# Side-chain substitutions in a minibinder against TnpV

The target is the TnpV protein from Bacillota.

Target sequence: MREISYSQNGEYQIPDISLEETRGTIGKYGMMRKEYLRNHKVARFNILTLQNRLDSHLMEIDSQARQRVDNLMNELLEKDPAPDKMADGMAWTRHMNQIKAQAEELVIQEIIYS

Starting binder sequence: SRHVDEMKAIAQNPDLTEDEKLDRADEKIAEAQKAIREAEASGDTGKARENRRLLRKGLGYLFAVLLGLYPQ

Backbone model:
């Protein structure tokens, strides 16, 4: 963080306030949360950065999202079981991909875009 | 300027929580960024640059308030 300075006008100068930033190297859901904040919650994104809380927030969201996706997939598979993998591996793969996509769609709205 | 005045009003409003101040600020940022994009699209780079400067100045004031850098 660049030095915050106090002007002779009685105003603090906070350098490097971000209105647009490049992507980080956080896990998938954390990256999605960062991009959401950067594009739609710019003030919140910047205050988290200035407080040095952005990385911890993104890691927490990523962990919560991963756990929720896993839990939702288990619940969805219980209600909509996959076909026999040995009988039709391609159908099994399509079903599992669909279940994950359904779980991710819910988690994105519930946790990431909140 | 309008951007600076709006951010100062948000920052100084005792009836708003920090979350509400951030929500209000993000609404004003969206409006300002739309105006900046329109100025750039019309070739008015001076207007776009000045609007960015004023937006950063207003946000700087809000963040300084939220960081507790101004005496009460």
């Amino acid at each position: 963080m660049r030095e915050i300075s106090y002007s002779q006008n009685g105003e603090y100068q906070i350098p490097d306030i971000s209105l647009e930033e490049t992507r980080g190297t956080i896990g998938k859901y954390g990256m999605m949360r960062k991009e959401y904040l950067r594009n739609h919650k710019v003030a919140r994104f910047n205050i988290l950065t200035l407080q040095n809380r952005l990385d911890s927030h993104l890691m927490e969201i990523d962990s919560q999202a991963r756990q929720r996706v896993d839990n939702l997939m288990n619940e969805l598979l219980e209600k909509d079981p996959a076909p026999d993998k040995m009988a039709d591996g391609m159908a099994w793969t399509r079903h599992m991909n669909q279940i994950k996509a359904q779980a991710e769609e819910l988690v994105i709205q519930e946790i990431i875009y909140s | 300027s309008r951007h600076v005045d709006e951010m100062k009003a948000i920052a100084q409003n005792p009836d708003l929580t920090e979350d509400e101040k951030l929500d209000r600020a993000d609404e004003k940022i969206a409006e300002a960024q739309k105006a900046i994009r329109e100025a750039e699209a019309s070739g008015d780079t001076g207007k776009a640059r000045e609007n960015r400067r004023l937006l950063r100045k207003g946000l700087g004031y809000l963040f300084a308030v939220l960081l507790g850098l101004y005496p009460q």

Nothing here was measured: all structures and outcomes are computed predictions.

## Leu22Phe

Leu22Phe, in the binder's second helix, is predicted to be strongly deleterious relative to the starting design, which is the first running best. The original leucine rests against Ala43, Arg44 and Ile47 on a target helix. With phenylalanine, the binder cannot be placed reliably on the target. Both side chains are hydrophobic, so the likely difficulty is fitting a larger, flat ring.

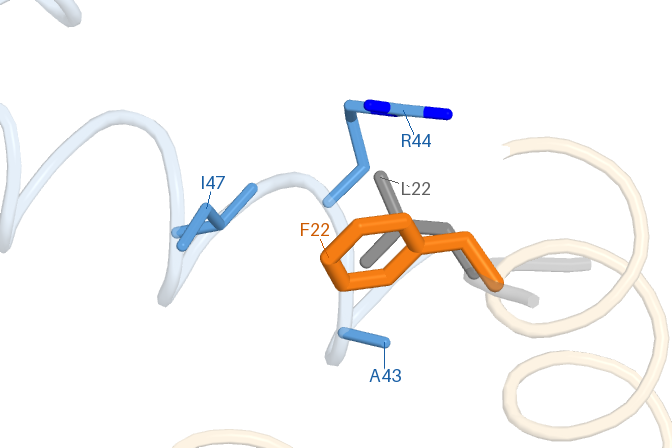
Leu22Phe, with the old side chain in gray, the new one in orange, and target residues Ala43, Arg44 and Ile47 in blue. These views use one predicted model apiece and draw its polar contacts as dashes; a bond that most other predictions lack is treated as absent in the text.

## Leu22Trp

The Leu22Trp variant ranks far worse than the running best. Leucine's fit against target Ala43, Arg44 and Ile47 gives way to an uncertain binding mode. Tryptophan offers more nonpolar surface, but surface helps only when it can be buried, and the rigid indole probably holds the helices apart.

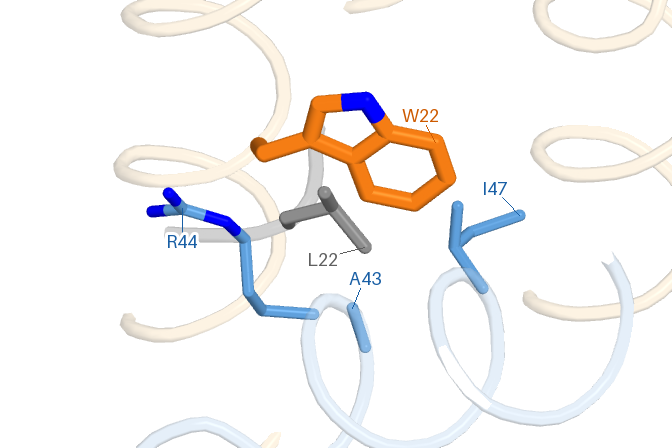
Leu22Trp beside target Ala43, Arg44 and Ile47.

## Asp26Gln

Asp26Gln, a turn farther along the second helix, is predicted to impair binding. The aspartate lies against target Lys41 and Ala43 and hydrogen bonds to the backbone of Val42 and Ala43, where a loop leads into a helix. Backbone NH groups in a helix's first turn lack partners within the helix and often welcome a carboxylate. The glutamine variant has no dependable docking geometry, perhaps because its neutral amide serves this site less well.

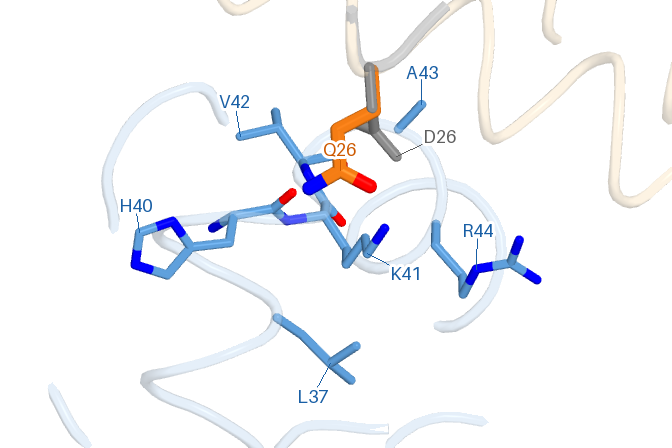
Asp26Gln laid onto the earlier design's pose, near target Lys41, Val42, Ala43 and Arg44.

## Ile29Glu

With Ile29Glu in its second helix, the binder ranks worse. Isoleucine covers target Val42 and Ala43, whereas the contacts of glutamate cannot be assigned with confidence. A plausible cost is that a charged group must shed water beside nonpolar side chains that offer it nothing in return.

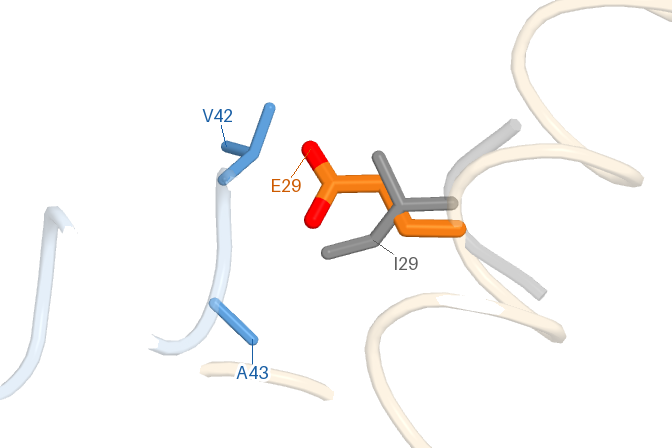
Ile29Glu next to target Val42 and Ala43.

## Asp26Glu

Asp26Glu is predicted to be neutral. Glutamate preserves the aspartate's contacts with target Lys41 and Ala43 and its hydrogen bonds to the Val42 and Ala43 backbone. It also leans on Val42 and bonds to the backbone of Arg44. The site thus appears to accept a carboxylate on either length of side chain. The added contacts bring no net gain, possibly because a more flexible chain costs more to immobilize, and the running best keeps Asp26.

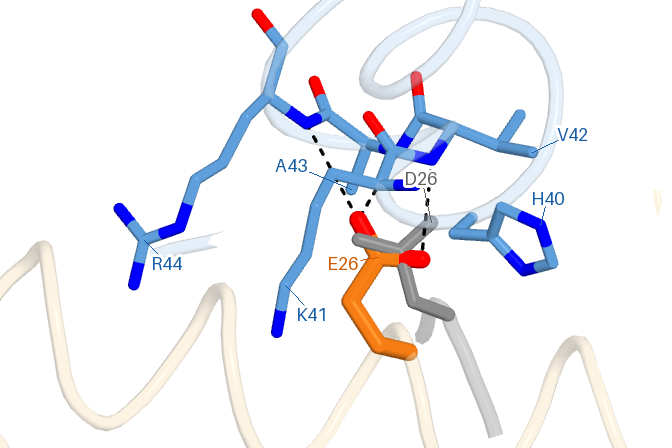
Asp26Glu with target residues His40 through Arg44.

## Asp19Pro and Leu59Phe

The combination of Asp19Pro in the second helix and Leu59Phe in the third is predicted to be deleterious. Beforehand, binder Asp19 forms a salt bridge with target Arg44, and Leu59 has no persistent partner on the target. The variant's interface is too uncertain to describe. Proline cannot supply that salt bridge and phenylalanine adds bulk, but their separate effects are unknown.

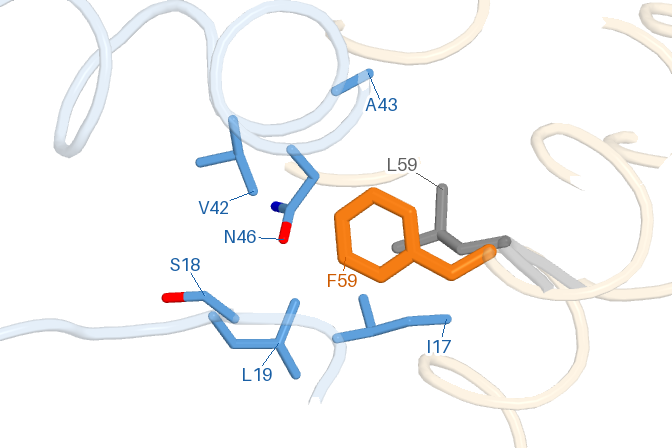
Leu59Phe superimposed on the earlier design's pose, with target residues including Val42, Ala43 and Asn46.

## Ala25Arg

Ala25Arg, in the second helix, ranks worse than the running best. The alanine only grazes target Ala43, and with arginine no trustworthy arrangement of the complex emerges. A light contact need not mean spare room: a long, charged side chain may crowd the close approach to Ala43.

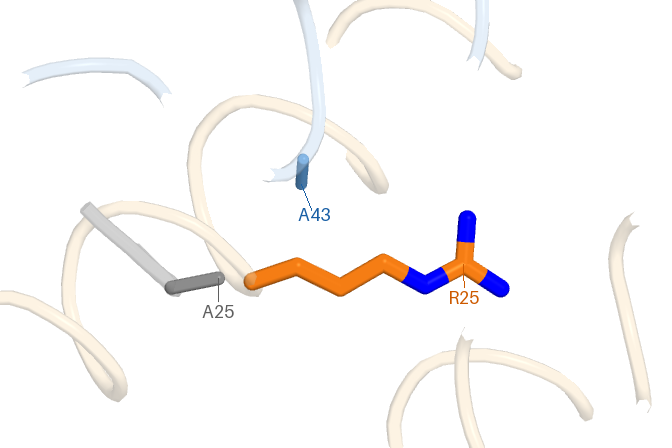
Ala25Arg beside target Ala43.

## Leu22Tyr and Lys57Leu

Together, Leu22Tyr and the third-helix substitution Lys57Leu are predicted to impair binding. In the running best, Leu22 meets target Ala43, Arg44 and Ile47, while Lys57 makes no lasting contact across the interface. The variant's placement is unresolved. The result agrees with those for the other aromatic rings at position 22, although it cannot be assigned to tyrosine alone.

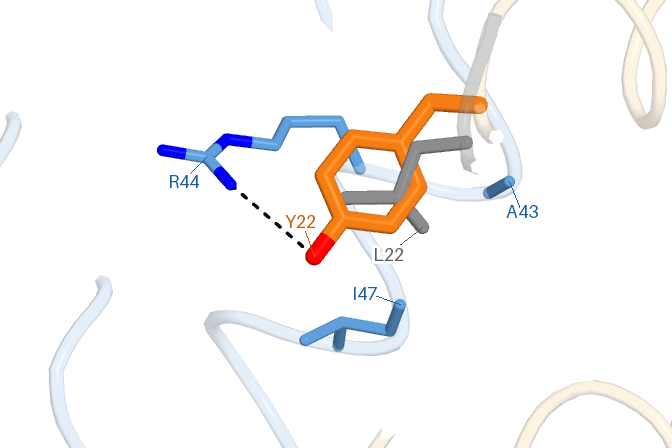
Leu22Tyr near target Ala43, Arg44 and Ile47.

## Asp26Leu

The substitution Asp26Leu is predicted to be deleterious. Leucine branches much as aspartate does, but its side chain cannot accept hydrogen bonds from the target backbone at Val42 and Ala43. The model yields no convincing complex, which suggests that filling the space beside target Lys41 and Ala43 is insufficient without the polar interactions.

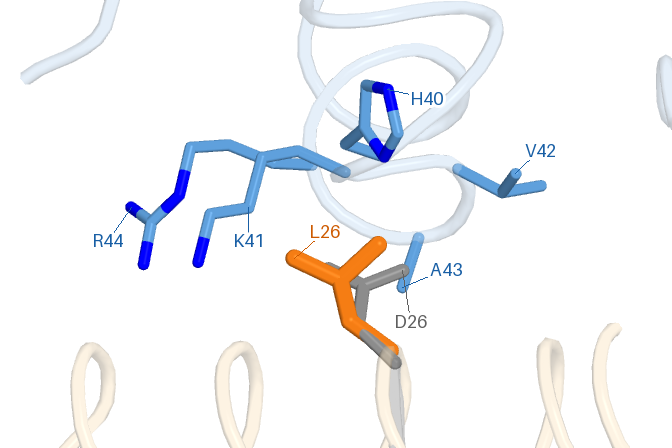
Asp26Leu overlaid on the earlier design's pose, alongside target His40 through Arg44.

## Asp26Tyr

A large loss in predicted binding accompanies Asp26Tyr. The compact carboxylate that engages the backbone of target Val42 and Ala43 is gone, and the binder's position becomes doubtful. Tyrosine can form hydrogen bonds, but its hydroxyl is uncharged and sits beyond a bulky ring, probably too far out to serve the same partners.

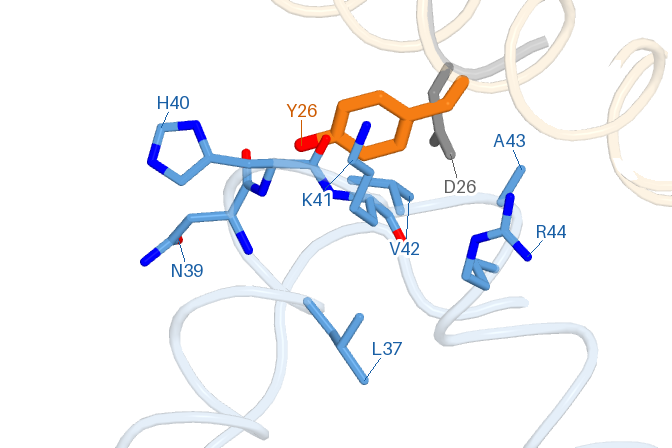
Asp26Tyr placed on the earlier design's pose, among target Leu37 and Asn39 through Arg44.

## Leu22Gln

Leu22Gln ranks worse than the running best. Nothing reliable can be said about what replaces leucine's contacts with target Ala43, Arg44 and Ile47. Glutamine is flexible and close to leucine in size, so polarity is the likelier problem here. Position 22 seems to need hydrophobic character as well as modest bulk.

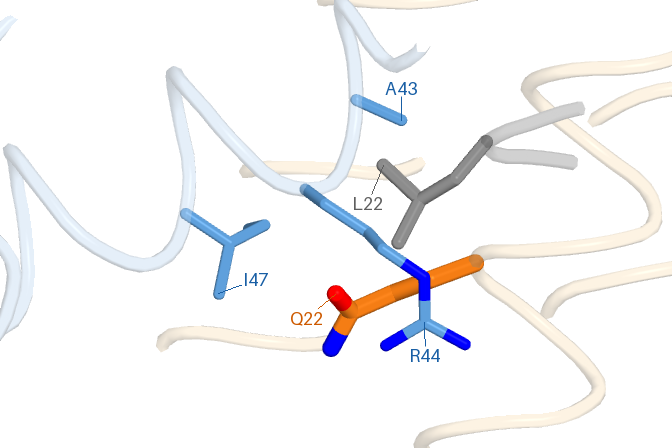
Leu22Gln with target Ala43, Arg44 and Ile47.

## Asp26Asn

Asp26Asn is predicted to impair binding severely. Asparagine has nearly the shape of the aspartate that bonds to the target's Val42 and Ala43 backbone, yet the variant lacks a well-defined bound position. Since glutamate is tolerated and every uncharged replacement loses ground, negative charge appears to be the important property. The contacts do not explain why asparagine fares worse than glutamine or leucine.

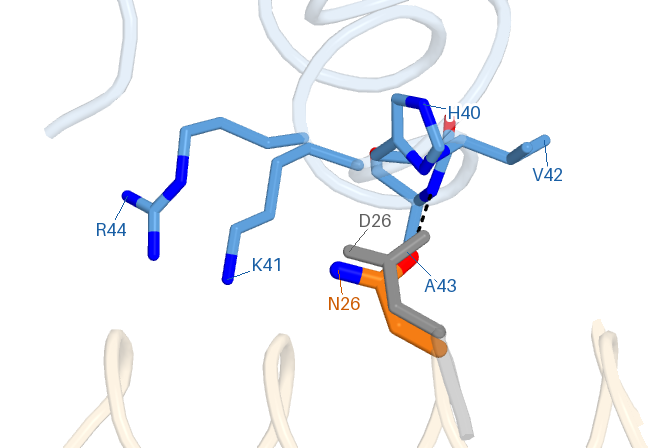
Asp26Asn beside target His40 through Arg44.

## Leu22Ile

Leu22Ile ranks far better than the running best, until now still the starting design, and is carried forward. Isoleucine touches the same target residues as leucine, Ala43, Arg44 and Ile47, but the binder shifts on the target. The isomers share their size and nonpolar character, with isoleucine branching closer to the backbone. That shape may let the helices seat more snugly, a difference that the identity of the contacting residues would not reveal.

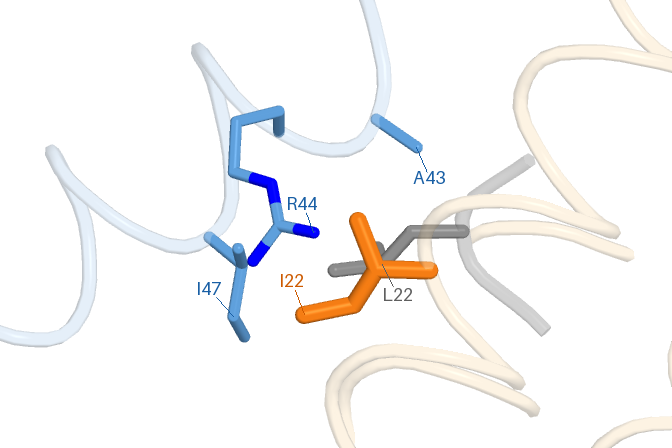
Leu22Ile against target Ala43, Arg44 and Ile47.

## Phe63Leu

Phe63Leu, in the third helix, is predicted to be beneficial and joins Ile22 in the running best. Phenylalanine spans target Ala43, Asn46, Ile47 and Leu50. Leucine retains all of these except Ala43, which binder Leu59 now contacts. Removing the ring plausibly allows the neighboring turn of the binder helix to approach the target, so that a smaller side chain brings another residue into the interface.

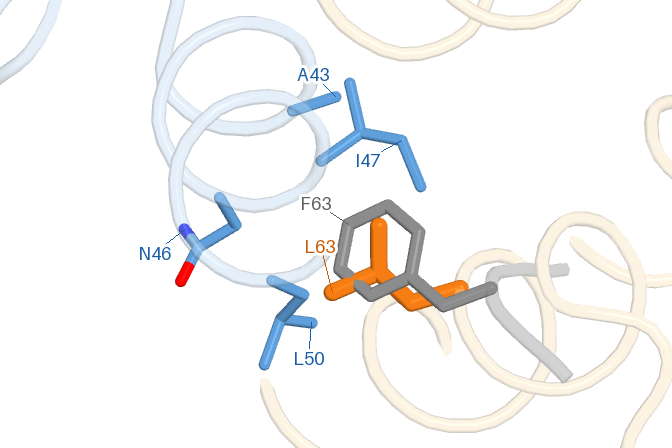
Phe63Leu among target Ala43, Asn46, Ile47 and Leu50.

## Gln12Asp and Tyr70Asn

Gln12Asp in the first helix and Tyr70Asn in a loop near the binder's C terminus are jointly predicted to improve binding, and both are kept. Neither position contacts the target consistently, before or after, so the contacts leave the gain unexplained. An effect on overall charge or on the binder's own conformation is possible, and neither substitution can be credited individually.

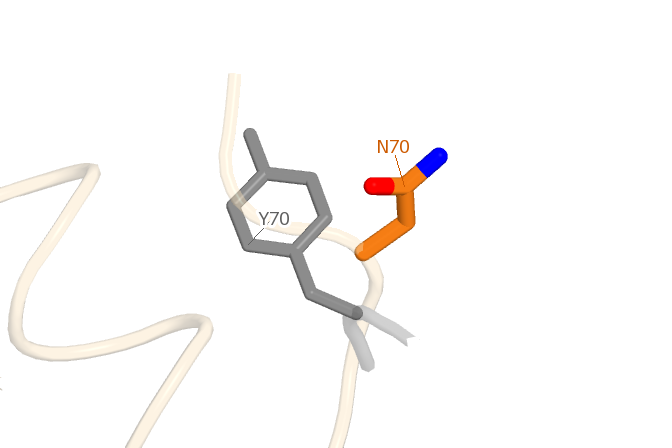
Tyr70Asn, with no target residue close enough to be drawn.

## Asp26Gln and Leu59Ser

The variant carrying Asp26Gln and Leu59Ser ranks far worse, leaving the running best unchanged. In that design, Asp26 adjoins target Lys41 and Ala43 and hydrogen bonds to the backbone of Val42, Ala43 and Arg44, while Leu59 rests on Ala43. With both replaced, the docking becomes unreliable. The loss exceeds that seen earlier for Asp26Gln alone, which is compatible with a role for Leu59, but the rest of the binder has also changed since then.

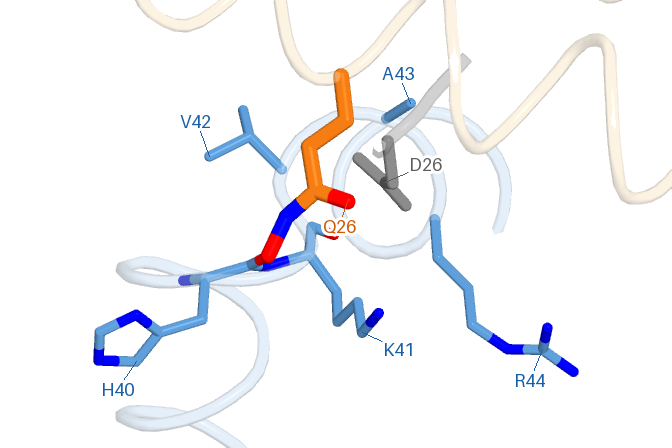
Asp26Gln near target His40 through Arg44.

## The resulting design

The best design overall carries Gln12Asp, Leu22Ile, Phe63Leu and Tyr70Asn. It ranks far better than the starting design, and its interface is predicted with confidence.

Final binder sequence: SRHVDEMKAIADNPDLTEDEKIDRADEKIAEAQKAIREAEASGDTGKARENRRLLRKGLGYLLAVLLGLNPQ

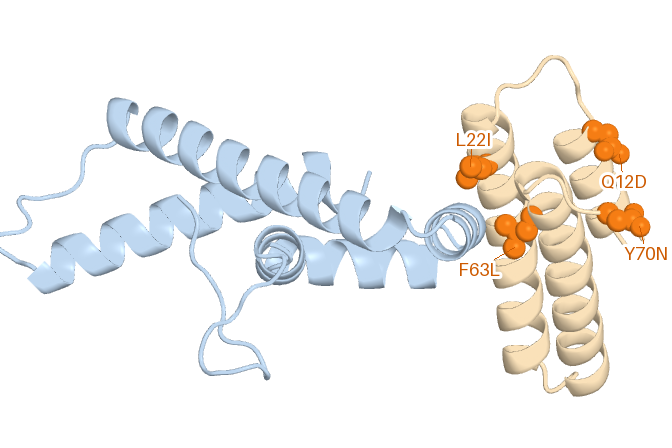
The whole final complex, with the target in pale blue, the binder in pale orange, and side chains that differ from the start as orange spheres.

## What the predictions favor against TnpV

The predictions favor a binder whose second and third helices present medium-sized aliphatic side chains to the target helix running from Val42 to Gln51. Binder Ile22 meets target Ala43, Arg44 and Ile47, and is strongly preferred to leucine. Binder Ile29 covers target Val42 and Ala43. From the third helix, Leu59 reaches target Ala43, Leu63 meets Asn46 and Ile47, Leu66 touches Ile47, and Leu67 lies against Ile47 and Leu50 in the final model. At position 63, leucine is favored over phenylalanine.

The predictions also favor a carboxylate at binder position 26, from aspartate or glutamate, to engage the target backbone at Val42, Ala43 and Arg44. Binder Asp19 and Asp23 form salt bridges with target Arg44. At the edges, binder Glu18 hydrogen bonds to target Gln51, and binder Gln33 to the backbone of target Asn39. No variant isolates the contribution of these salt bridges or edge contacts.

The changes to avoid, on this computed evidence, are aromatic rings or a polar amide at position 22, an uncharged residue at 26, a long cationic side chain at 25, and an acid in place of the hydrophobic residue at 29.